# Side-chain swaps in a minibinder against an IrrE N-terminal-like protein

The target is an IrrE N-terminal-like domain-containing protein from Clostridia.

Target sequence: MNKLFDIYADLHEAGVRMFDCEVGFAKAVTVELDDQFAVFIDPSQLSDSAEEACVVAHEAGHIMTGATHRVDSPLDLITRHERRAERWAIERLLPFDELCCALRAGIREPWELAEHFNLPPEFVVRALHFYQETRGFLCSQTEARNVLAFFGHVDI

Starting binder: MSIDEKFFEVLKLLIELYKSIINNSEEVVKILEELRKKKVRIHSHGLKWLTKIFRKAKQKEKLKKQ

A model of the two together, with the target as the first chain:
């Protein structure tokens, strides 16, 4: 199933307005005004659907987790909100159970996973580091070691 | 004004803010005040760079107020 389509459907169901337009300073921006949301997406800055999925999922993460802030918000709050949105995007685009299934099927190299999930390789690397930190100690030792060994990390 | 028109008005302010920051324009403070008045909440990919600049502009605003 196309995860990008599902994210767009989730945003539409939540009443989020979506616009394709020239933004310039960013690939996408989410604006909250009067308890309503708009996402502006700049297609001229997106190279493919894999990048679009990551960009849209990140913006959706801000909306779905309530991780928005004022223009003059403290940096530590903004950083926490970025982490919450990124977590949501990782779990939505590359769910841990689907990652484990791909690894068991022999799809183990970063470029292979990126192709399998249709995601940018750098996003896959961030997702794997995220799961190493959050689940590498909570899952079976075999599954955790396979992920860590794949990226050259020693057993934690 | 429709809600869509309000959203595009905010986008225009954000674009102008970015251009003002790049050009070291004093318009930065004026644009930040307009965004504050509208009670806009935002996020974008790459916002960390803008928040560093927003903090710098906020510090200048503080010094002007005494």
């Amino acid at each position: 199933m196309n995860k990008l389509f599902d994210i767009y459907a989730d945003l539409h169901e939540a009443g989020v307005r979506m616009f394709d337009c020239e933004v310039g300073f960013a690939k996408a921006v989410t604006v909250e005004l009067d308890d309503q949301f708009a996402v502006f997406i700049d297609p001229s800055q997106l190279s493919d659907s894999a990048e679009e999925a990551c960009v849209v999922a990140h913006e959706a993460g801000h909306i779905m987790t309530g991780a928005t802030h004022r223009v003059d918000s403290p940096l530590d709050l903004i950083t926490r909100h970025e982490r919450r949105a990124e977590r949501w995007a990782i779990e939505r685009l590359l769910p841990f159970d689907e990652l484990c299934c791909a690894l068991r099927a022999g799809i183990r190299e970063p470029w292979e996973l990126a192709e399998h999930f249709n995601l940018p390789p750098e996003f896959v690397v961030r997702a794997l580091h995220f799961y190493q930190e959050t689940r590498g100690f909570l899952c079976s030792q075999t599954e955790a070691r396979n992920v860590l060994a794949f990226f050259g990390h020693v057993d934690i | 004004m429709s809600i869509d028109e309000k959203f595009f008005e905010v986008l225009k302010l954000l674009i102008e803010l970015y251009k003002s920051i790049i050009n070291n324009s004093e318009e930065v403070v004026k644009i930040l005040e307009e965004l504050r008045k509208k009670k806009v909440r935002i996020h974008s990919h790459g916002l960390k760079w803008l928040t560093k600049i927003f903090r710098k502009a906020k510090q200048k605003e503080k010094l002007k107020k005494q």

All structures and binding effects here are computed predictions that experiments would need to confirm.

1. R41L/L47H changes a strand arginine lying against target E32, T68 and H69, and a leucine with no steady contact. With both installed, the binder is predicted to prove equivalent, so the starting binder remains the parent sequence. L41 keeps the backbone pairing with target E32, which may matter more than the side chain, while H47 reaches target A26 and K27.

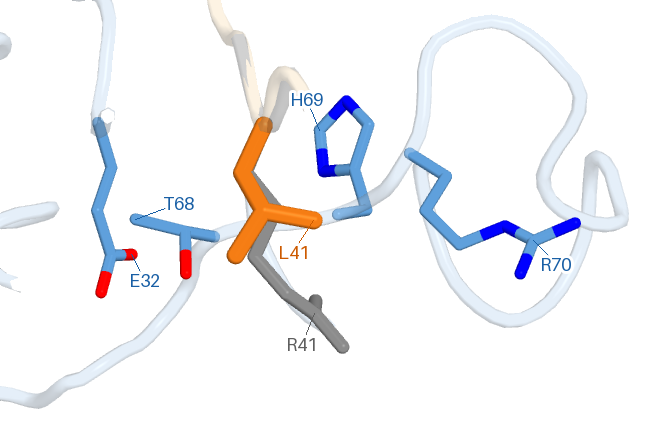
R41L beside target E32, T68, H69 and R70, with the old side chain gray, the new one orange and target residues blue. Throughout, dashed lines are the polar contacts of just the one model drawn; the text goes by what most predictions agree on, which may be fewer bonds.

2. F54M/K58I replaces a phenylalanine resting on target V71 and a lysine grazing target D72. Set against the parent sequence, the variant is computed to bind about equally and is not kept. M54 still covers V71, suggesting that a ring is unnecessary there; I58 makes no lasting contact.

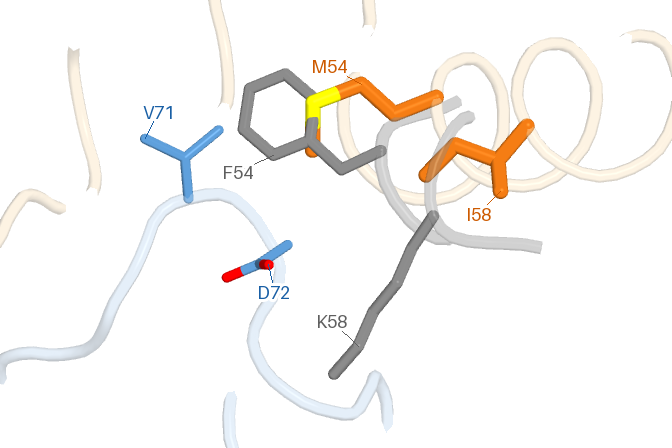
F54M/K58I with target V71 and D72.

3. L11I/Y18L/R41L alters the first helix where it meets target F40 and F25, along with the strand arginine. The variant looks like a far worse binder in the prediction and is dropped. No reliable pose emerges. Because R41L was tolerated in variant 1, suspicion falls on the helix swaps.

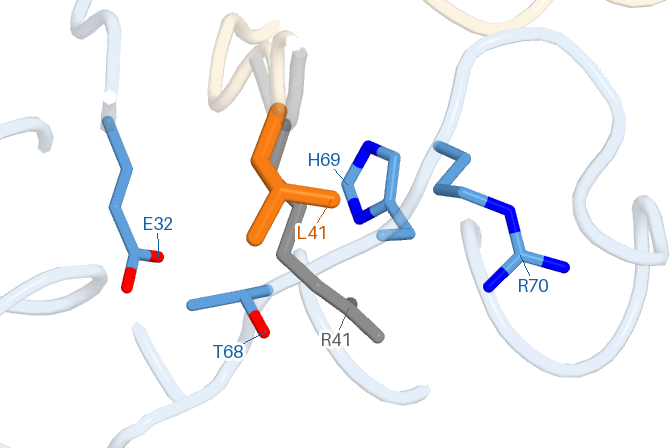
R41L with target E32, T68, H69 and R70.

4. D4W/L47Q swaps an aspartate that forms a salt bridge with target R17 and touches target F19, plus the uncommitted L47. With these installed, the binder is expected to prove inferior, and the parent sequence stays. W4 still meets F19 but cannot pair with the arginine's charge, a plausible cost. Q47 only brushes target H69 and I78.

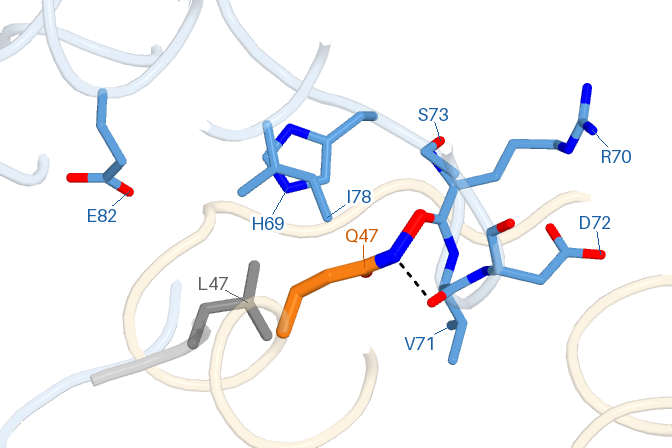
L47Q with target H69, R70, V71, D72, S73, I78 and E82.

5. R36P replaces a second-helix arginine that pairs with target D72 and sits near the like-charged target R70. Set against the parent sequence, this is a weaker predicted binder and is discarded. The salt bridge disappears, and proline, lacking a backbone NH, probably disturbs the helix too.

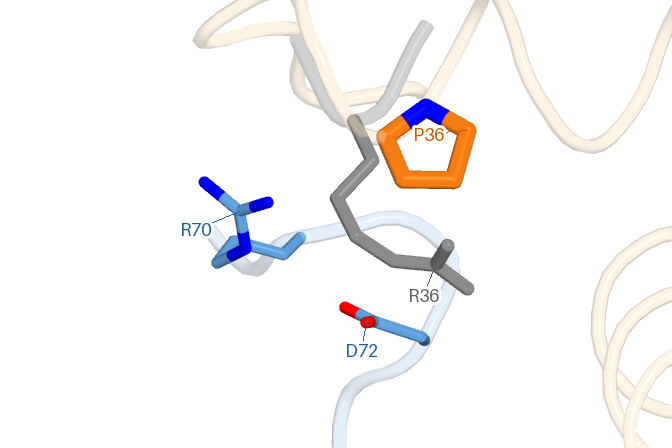
R36P with target R70 and D72.

6. L35V/F54Y changes residues that both lean on target V71. The variant looks like a better binder in the model and becomes the parent sequence. V35 draws back, Y54 moves onto target D72, and binder R36 trades its salt bridge for contact with V71. Binder L47 now reaches target I78. This repacking may explain the gain, though neither swap is tested alone.

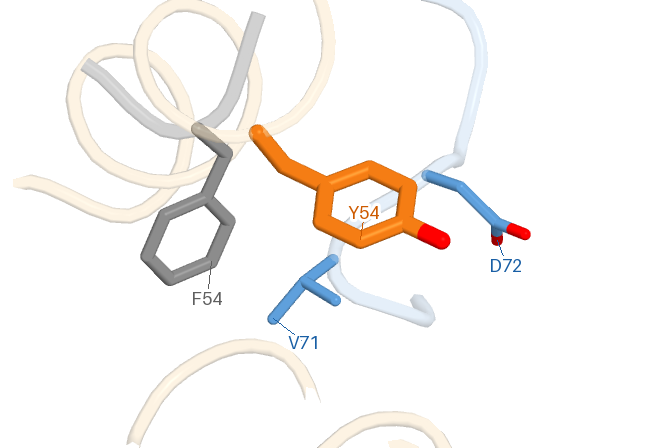
F54Y with target V71 and D72, the old binder laid onto the new pose.

7. K6R/F7W/Y54R changes a lysine touching target L33 and D34, a phenylalanine nestled among target strand residues including V31, A38 and F40, and the tyrosine on target D72. With these installed, the binder is predicted to prove far inferior, and none is kept. R6 retains the D34 salt bridge and R54 hydrogen-bonds to the target backbone. W7 loses V31 and may be too bulky for its site, but the blame cannot be assigned.

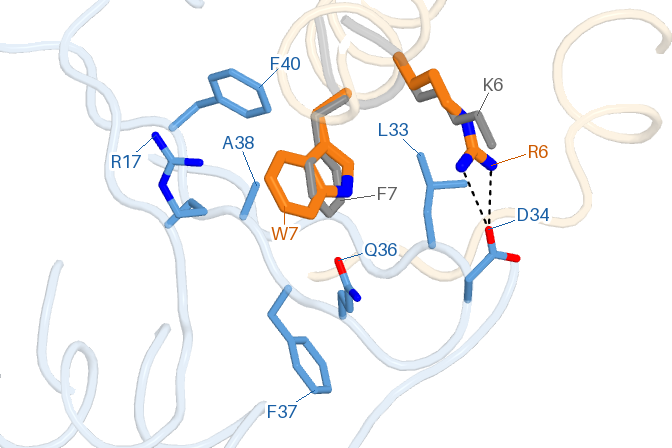
F7W/K6R with target R17, L33, D34, Q36, F37, A38 and F40.

8. H43G removes a strand side chain that hydrogen-bonds to target H58, E59 and H62. Set against the parent sequence, the variant is a stronger predicted binder and replaces it. G43 keeps the backbone pairing with target T30, while binder S44 gains a backbone hydrogen bond to H62 and binder H45 settles on H58. Removing the ring probably lets these neighbors approach the polar cluster.

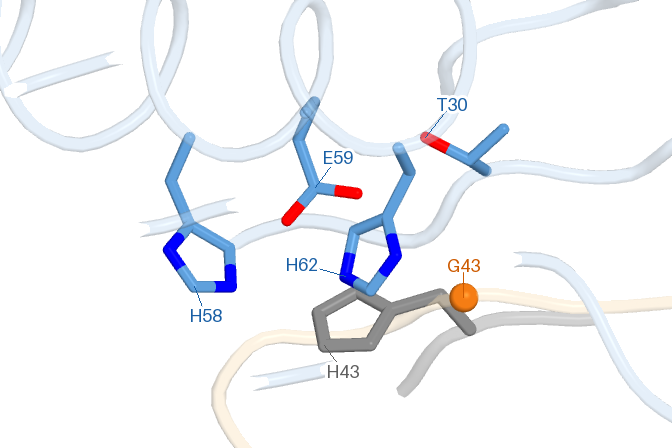
H43G with target T30, H58, E59 and H62.

9. G46T adds a side chain to a third-helix position without steady contact. In the prediction it looks like neither a better nor a worse binder, and it is set aside. T46 reaches target F25 and A26, but binder H45 leaves target H58, perhaps cancelling the benefit.

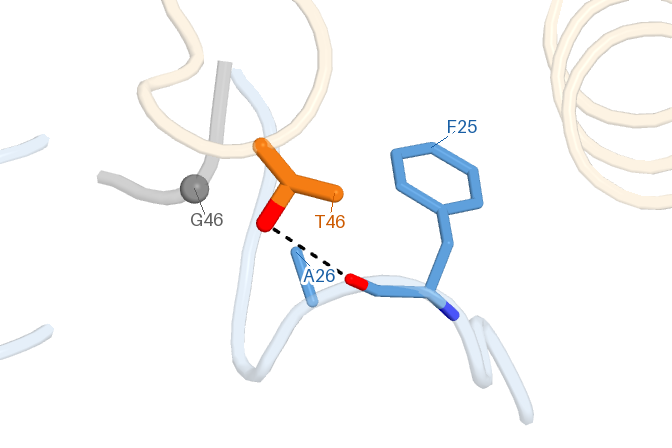
G46T with target F25 and A26.

10. H45S/T51K/R55M changes third-helix residues that touch target H58, rest on target L75 and I78, and skim target S73 to L75, respectively. With these installed, the binder is expected to prove superior, making it the new parent sequence. S45 stays on H58, K51 stays on L75, and binder Y54 also reaches L75; M55 has no steady partner. These modest shifts do not clearly explain the gain.

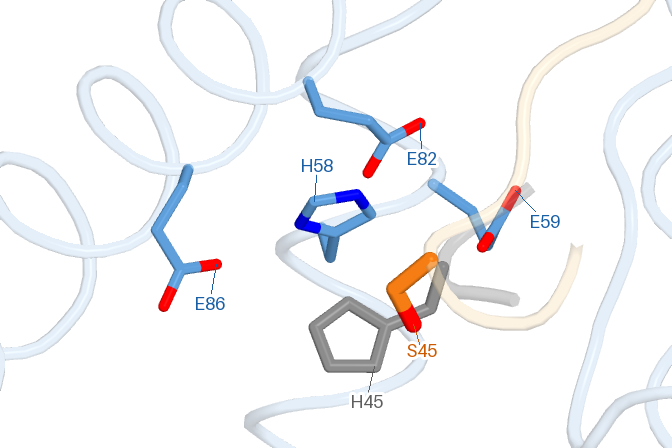
H45S with target H58, E59, E82 and E86.

11. D4F/K6L/V40D replaces the partners of target R17 and D34, plus a loop valine grazing target V31, E32, H69 and R70. Set against the parent sequence, the variant is computed to bind far more weakly and is dropped. The pose shifts and the salt bridges at positions 4 and 6 vanish. F4 lies against R17 and target F19, but packing apparently cannot make up for the losses.

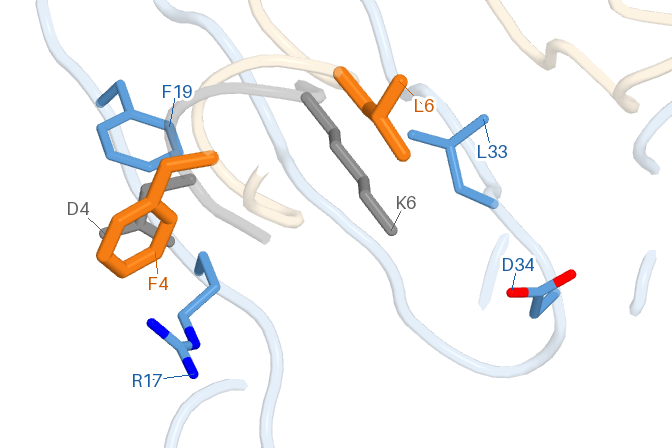
D4F/K6L with target R17, F19, L33 and D34.

12. K51V shortens the lysine lying on target L75. The variant looks like a worse binder in the model, so lysine stays. V51 merely brushes target V71 and D72, and binder Y54 also loses L75. Both threonine and lysine reached that leucine, so its loss is a likely cause.

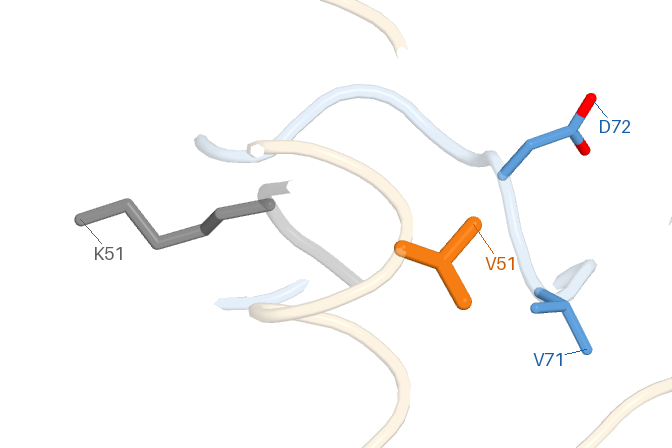
K51V with target V71 and D72, the old binder laid onto the new pose.

13. L14R/L47Y replaces leucines that both touch target F25 in the parent sequence. With these installed, the binder is predicted to prove far inferior and is not kept. R14 remains on F25, while Y47 turns to target I78. Placing a charge on that greasy surface may be costly, although the tyrosine could contribute.

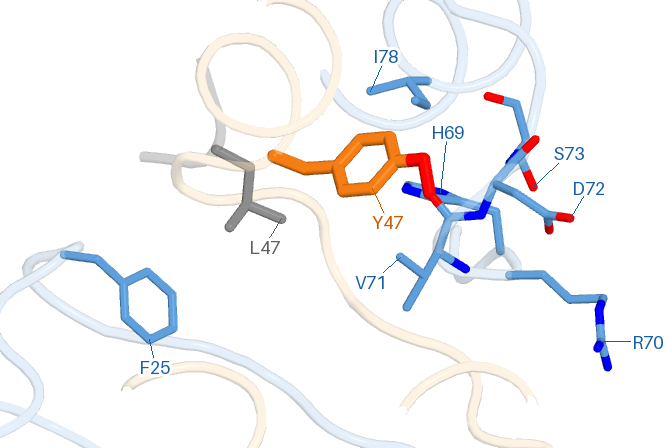
L47Y with target F25, H69, R70, V71, D72, S73 and I78.

14. D4A/L32Y changes the partner of target R17 and a second-helix leucine grazing target V71. Set against the parent sequence, this is a weaker predicted binder and is discarded. Y32 lies on V71 and hydrogen-bonds to its backbone, but A4 cannot form the salt bridge. Every variant lacking D4 has fared worse, though always with other swaps present.

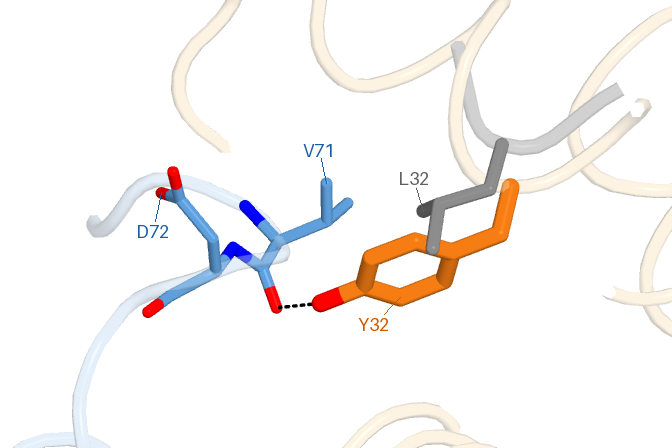
L32Y with target V71 and D72.

15. I15K/G46T/K48R changes an isoleucine on target F25, a glycine skimming target F25 and A26, and a lysine without steady contact. The variant looks like a better binder in the prediction and becomes the parent sequence. K15 keeps F25, adds target V23 and hydrogen-bonds to the target E22 backbone. T46 meets target V29, and R48 stretches across target L75, I78, T79 and E82. Since G46T alone was neutral earlier, the long, polar-tipped side chains are the likelier contributors.

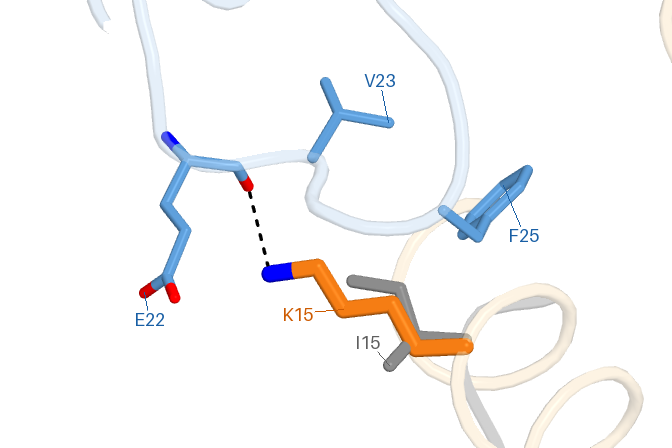
I15K with target E22, V23 and F25.

16. L32I/L47M/W49R alters residues resting on target V71, on target H69, V71 and I78, and on target F25, respectively. With these installed, the binder is expected to prove equivalent, and the parent sequence stands. I32 and M47 keep similar hydrophobic contacts, while R49 trades ring packing for a hydrogen bond to the F25 backbone, apparently an even exchange.

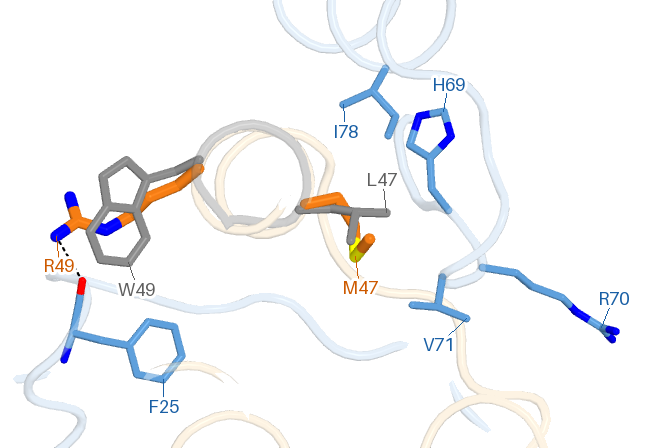
L47M/W49R with target F25, H69, R70, V71 and I78.

The best design is variant 15, which carries I15K/L35V/H43G/H45S/G46T/K48R/T51K/F54Y/R55M. It has a confidently modelled interface and is predicted to bind far better than the starting binder.

Final binder: MSIDEKFFEVLKLLKELYKSIINNSEEVVKILEEVRKKKVRIGSSTLRWLKKIYMKAKQKEKLKKQ

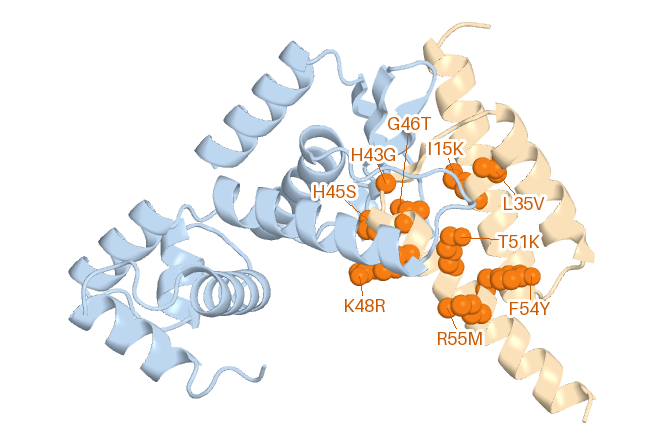
The final complex, with the target pale blue, the binder pale orange and side chains that differ from the start as orange spheres.

The predictions favor a first helix with hydrophobic F7, F8, V10 and L11 against the target's strands, and L14 and Y18 against target F25. Alongside them, D4 and K6 supply opposite charges to target R17 and D34. Binder residues 41 to 43 pair through their backbone with target E32, H69 and T30. Glycine is favored over histidine at 43, with small serines at 44 and 45 hydrogen-bonding to target H62 and E82.

Around target V71, L75 and I78, the models favor nonpolar residues at binder positions 32, 35 and 47 and long, polar-tipped ones at 48 and 51. A similar side chain suits position 15.

The clearest swaps to avoid are proline at 36 and valine at 51. Evidence from combined swaps also argues against losing D4, enlarging F7, charging position 14 or altering L11 and Y18 together.